Nanobody substitutions against a Phage-Barnase-EndoU-ColicinE5/D-RelE like nuclease 3 domain

The surface this nanobody covers is mostly helical, with some strand and loop at its edge, and it mixes glutamines and charged residues with a few hydrophobic ones. It belongs to a Phage-Barnase-EndoU-ColicinE5/D-RelE like nuclease 3 domain-containing protein from candidate phyla bacteria. All structures and binding outcomes here are predictions, with no affinity measurements behind them.

Target: MINHDQQEYEQTKQLAINFFENNKEIKSLCFGNIRLNNHGLFHLIFKNKNCKRDLKNQIKRFQLLQYIKPVLKNMKYYQEYLEKIENIRVKNHGLIDFRHKIVKYWAFIAVINDRIRIKIILKKIGNGEIFFWSIIPYWKTKHYKDIRFISLHKGDLNED

Starting nanobody: QVQLVETGGGLVQAGGSLRLSCAASGSTSSINAMGWFRQAPGKEREFVATIYRVSGSTYYADSVKGRFTISRDNGKNMVYLQMHSLKPEDTAIYYCAAARGLDLFRPRYYDYWGQGTQVTVSS

Numbering is sequential along each chain, not by an antibody scheme. Every substitution is in the nanobody, and each round is compared with the running best, initially the starting design.

Round 1 combines S57A in CDR2 with L102F and D103S in CDR3, and computed binding goes down sharply. Originally, Ser57 rests against target Leu15, Leu102 lies on target Lys60 and Leu64, and Asp103 grazes that lysine. The variant cannot be placed reliably, so its contacts are unknown. Crowding by phenylalanine is one possible cause.

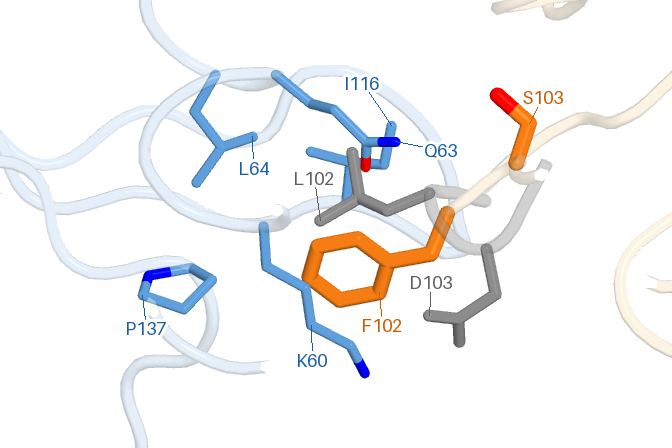
L102F and D103S on the earlier pose near target Lys60, Gln63 and Leu64, with old side chains gray, new ones orange and target residues blue. Dashes in these pictures mark polar contacts in a single prediction; the description keeps to bonds found in a majority of the models.

Round 2 tries N32Y, V54P and L102Y, one per CDR, and is expected to hurt badly. Binder Asn32 hydrogen-bonds to target Gln66 and Tyr67, while Val54 leans on the same tyrosine. No dependable complex emerges. Losing the compact amide, restricting the backbone with proline or enlarging residue 102 could each be responsible.

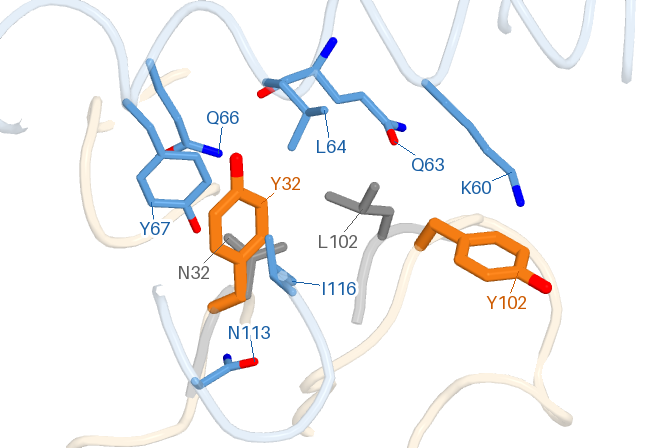
L102Y and N32Y overlaid on the earlier pose, with target Lys60, Leu64, Gln66 and Tyr67.

With N32L, Y59F and R100N in round 3, computed binding again goes far down. Tyr59 in CDR2 covers target Gln11, Thr12 and Leu15, and Arg100 in CDR3 forms a salt bridge with target Asp114. A leucine side chain cannot make Asn32's hydrogen bonds, but with the variant's placement uncertain, no single substitution can be blamed.

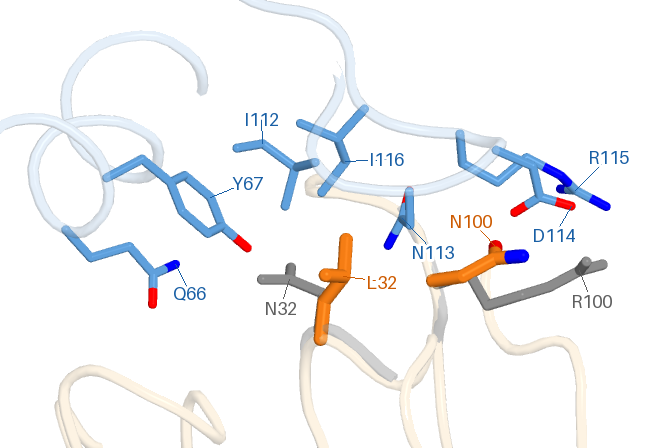
N32L and R100N on the earlier pose, beside target Gln66, Tyr67, Asp114 and Arg115.

Round 4 makes only R106L, in CDR3, which is expected to hurt a great deal. Arg106 sits near target Lys56, so removing its charge might seem to relieve repulsion. Yet the leucine variant finds no trustworthy position, and the starting contacts do not explain why.

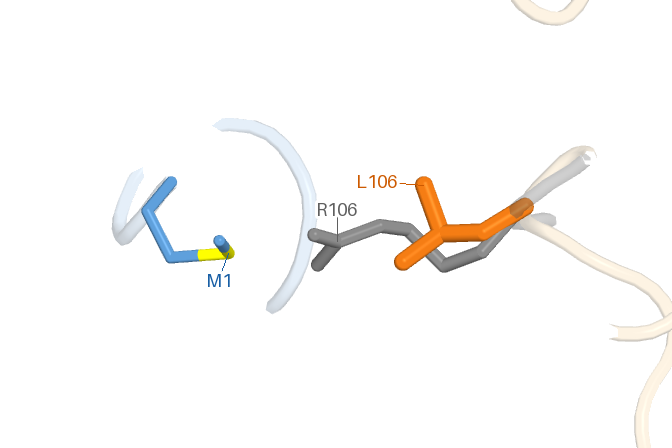
R106L superimposed on the earlier pose, with target Met1.

S57K, alone in round 5, sends computed binding steeply down. The small serine adjoins target Leu15, and the lysine variant has no well-defined binding mode. A long, charged side chain probably suits that hydrophobic neighbor poorly.

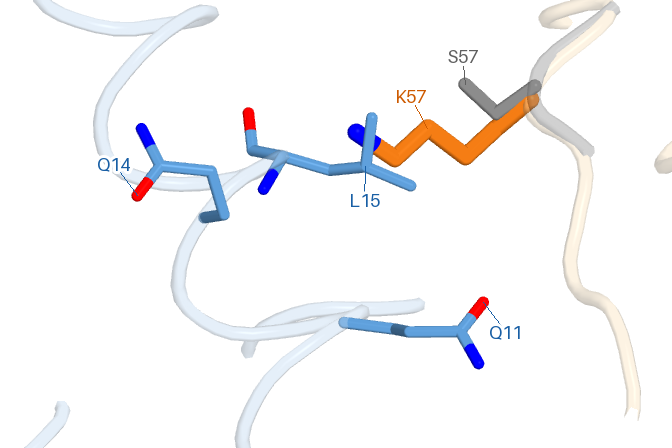
S57K on the earlier pose, near target Gln11, Gln14 and Leu15.

Round 6 brings Y59L, R100V and L104I, and computed binding goes up by a large margin. Leu59 covers the same target residues as the tyrosine. Val100 keeps the backbone hydrogen bond to target Asn113 and gives up the Asp114 salt bridge, but it touches target Arg115 without setting two positive charges together, which plausibly helps. Ile104 in CDR3, like the leucine before it, only brushes target Gln63. Binder Arg106 also gains a salt bridge to target Glu8. The credit cannot be divided from this round, and all three substitutions enter the running best.

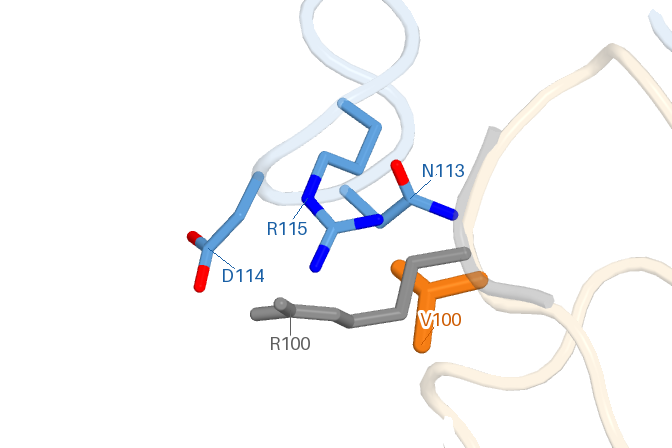
R100V beside target Asn113, Asp114 and Arg115.

Round 7 restores the tyrosine with L59Y, and this is expected to hurt. The ring still meets target Gln11, Thr12 and Leu15, but elsewhere Asn32 loses its hydrogen bond to target Gln66, Val54 leaves that glutamine, and Ser57 parts from target Leu15. This isolates a contribution from Leu59, whose smaller size may let the neighboring loops settle closer. Leucine stays.

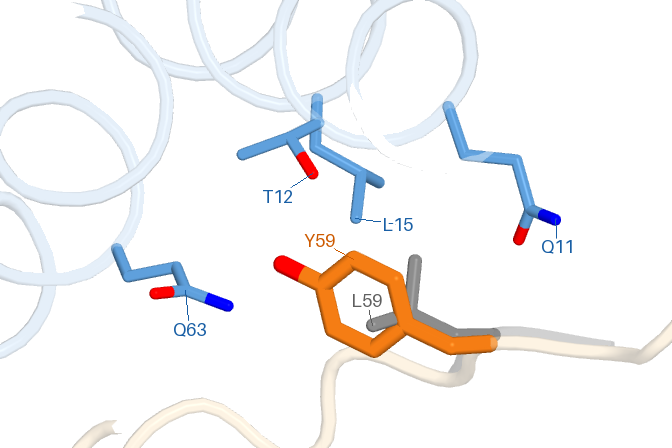
L59Y with target Gln11, Thr12, Leu15 and Gln63.

G101N in round 8 takes computed binding a long way down. This CDR3 glycine only skims target Arg115 and Ile116, and the asparagine variant's placement is unreliable. There may be no room for a side chain, or the loop may need glycine's backbone freedom.

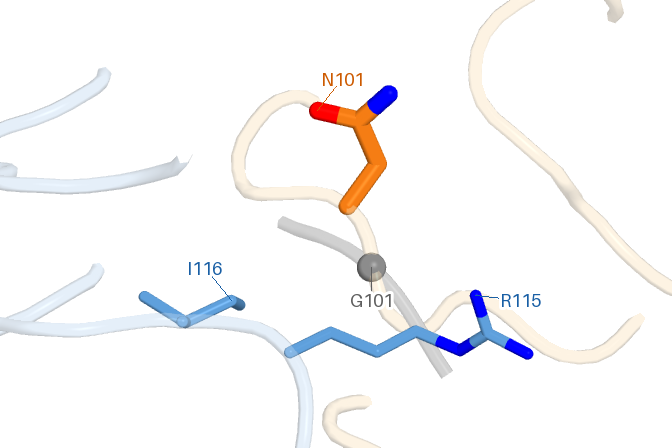
G101N next to target Arg115 and Ile116.

Round 9 groups S55Q, D103E and F105M, which together are expected to hurt severely. In the running best, Ser55 in CDR2 touches target Gln66, Asp103 has marginal contact with target Lys60, and Phe105 in CDR3 lies across target Glu8 and Thr12. No convincing complex forms. Trading a rigid ring for flexible methionine could matter, as could lengthening either polar residue.

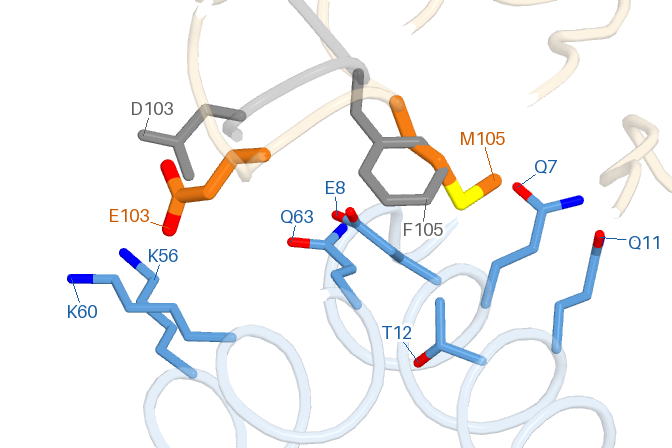
F105M and D103E among target Glu8, Thr12, Lys56 and Lys60.

For Y52W, L59K and F105E in round 10, computed binding goes down heavily. Tyr52 in CDR2 rests on target Gln63 and Gln66, where tryptophan would need more space. The other substitutions put charges where nonpolar side chains meet target Leu15 and Glu8, the latter risking repulsion. These remain guesses, since the variant's orientation is unresolved.

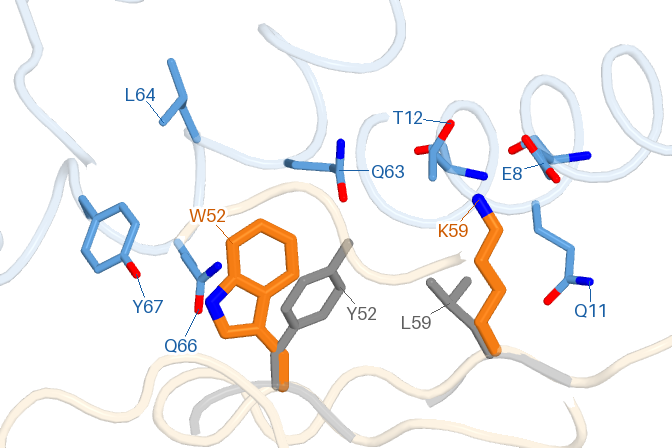
Y52W and L59K laid over the earlier pose, with target Gln11, Thr12, Gln63 and Gln66.

Round 11, with S30R, N32D and F105L, is expected to hurt greatly. Ser30 in CDR1 has a backbone hydrogen bond to target Asn113, and arginine would bring positive charge toward the region of target Arg115. Aspartate lacks Asn32's amide donor, and leucine lacks Phe105's flat face. Without a credible complex, these possible costs cannot be separated.

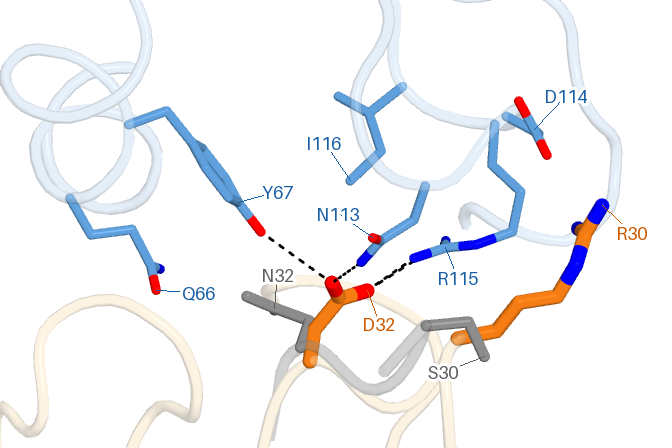
N32D and S30R near target Gln66, Tyr67, Asn113 and Arg115.

Round 12 tests S30E, Y52M and L102A, and computed binding stays about level. Glu30 keeps the backbone bond to target Asn113 but approaches the like-charged Asp114. Met52 touches the same glutamines as the tyrosine. Ala102 loses leucine's contact with target Lys60, Leu64 and Ile116 but gains a backbone hydrogen bond to target Gln63. Binder Asn32 also bonds to Gln63, and the Ser55 backbone to Gln66. Gains and losses may cancel, and the running best is unchanged.

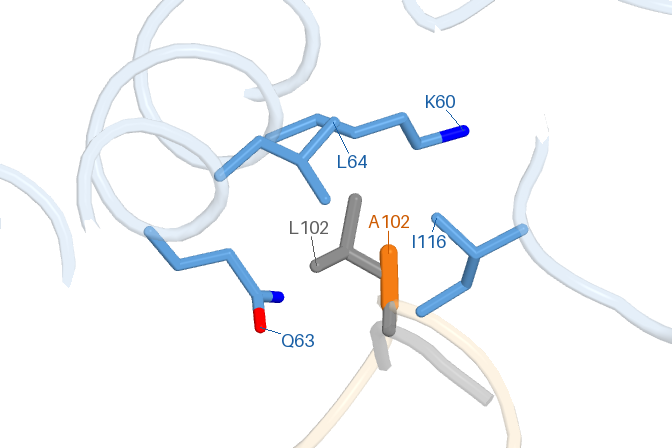
L102A with target Lys60, Gln63, Leu64 and Ile116.

S57Y, L59F and L102F make up round 13, where computed binding goes down drastically. Rings replace both binder residues touching target Leu15, as well as the leucine beside target Leu64 and Ile116. The modelled arrangement is not dependable. Excess bulk would fit the earlier results at these positions, though no one substitution is isolated here.

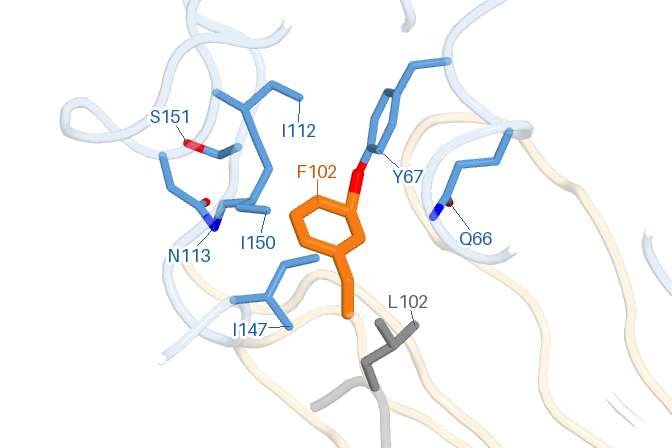
L102F with target Gln66, Tyr67, Ile112 and Ile147.

Round 14 applies Y52L, F105G and R106S, and is expected to hurt substantially. It removes the ring against target Gln63 and Gln66, the ring against target Glu8, and the arginine that now forms salt bridges with target Asp5 and Glu8. The variant has no settled position, perhaps because so much contact is stripped away at once.

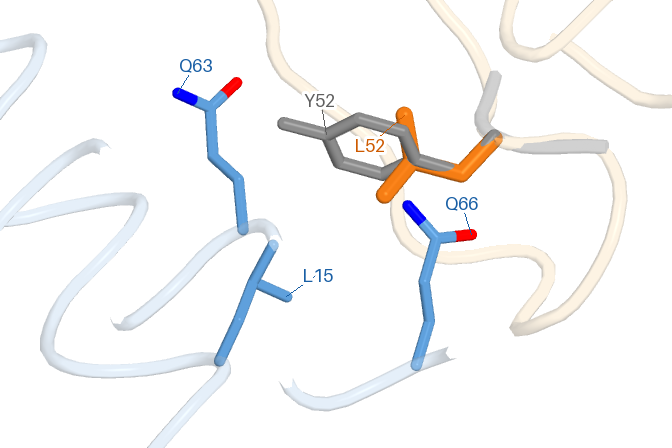
Y52L placed on the earlier pose, near target Leu15, Gln63 and Gln66.

In round 15, Y52F makes computed binding go up. Phenylalanine keeps the contact with target Gln63 and Gln66, and binder Ser55 gains a backbone hydrogen bond to Gln66. Tyr52's hydrogen bond to Gln63 in the starting design is already absent from the running best, so dropping the hydroxyl may remove an unsatisfied polar group and let CDR2 seat better. Met52 came with the same Ser55 bond, which fits this reading. Y52F is kept.

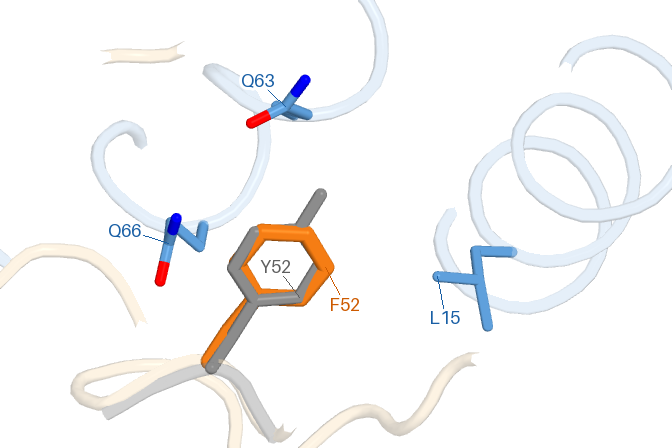
Y52F beside target Leu15, Gln63 and Gln66.

The overall best carries Y52F, Y59L, R100V and L104I. Its modelled interface is confident, and its predicted binding is far better than the start's.

Final nanobody: QVQLVETGGGLVQAGGSLRLSCAASGSTSSINAMGWFRQAPGKEREFVATIFRVSGSTLYADSVKGRFTISRDNGKNMVYLQMHSLKPEDTAIYYCAAAVGLDIFRPRYYDYWGQGTQVTVSS

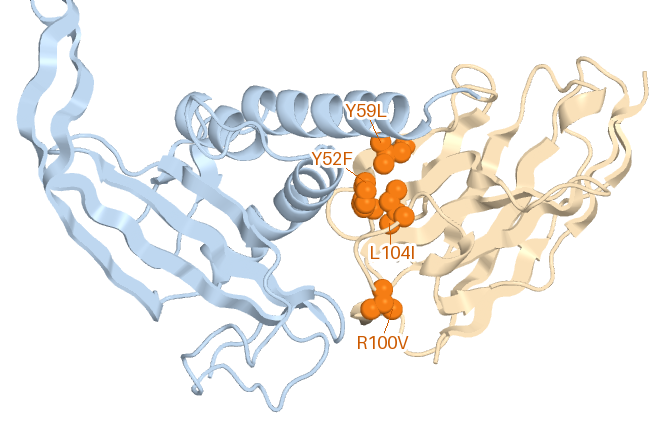
The final complex, with the target pale blue, the nanobody pale orange and the substituted side chains as orange spheres.

For this target, the predictions favor moderately sized nonpolar side chains on the helices: binder Phe52 against target Gln63 and Gln66, and binder Leu59 against target Gln11 and Leu15. Both have support from single substitutions, as does keeping Ser57, Gly101 and Arg106, the last paired with target Asp5 and Glu8. Neutral Val100 appears to suit target Arg115, which also forms a salt bridge with binder Asp111, but valine is never tested alone.

The favored design also keeps Asn32's amide at target Gln66 and Tyr67, Phe105's ring at target Glu8, and backbone hydrogen bonds to target Gln11, Gln63, Gln66 and Asn113. Position 102 takes leucine or, in one combination, alanine. The predictions argue against lysine at 57, tyrosine at 59, asparagine at 101 and leucine at 106. Rings at 102 and replacements of Asn32 or Phe105 also look risky, although that evidence comes only from combined substitutions.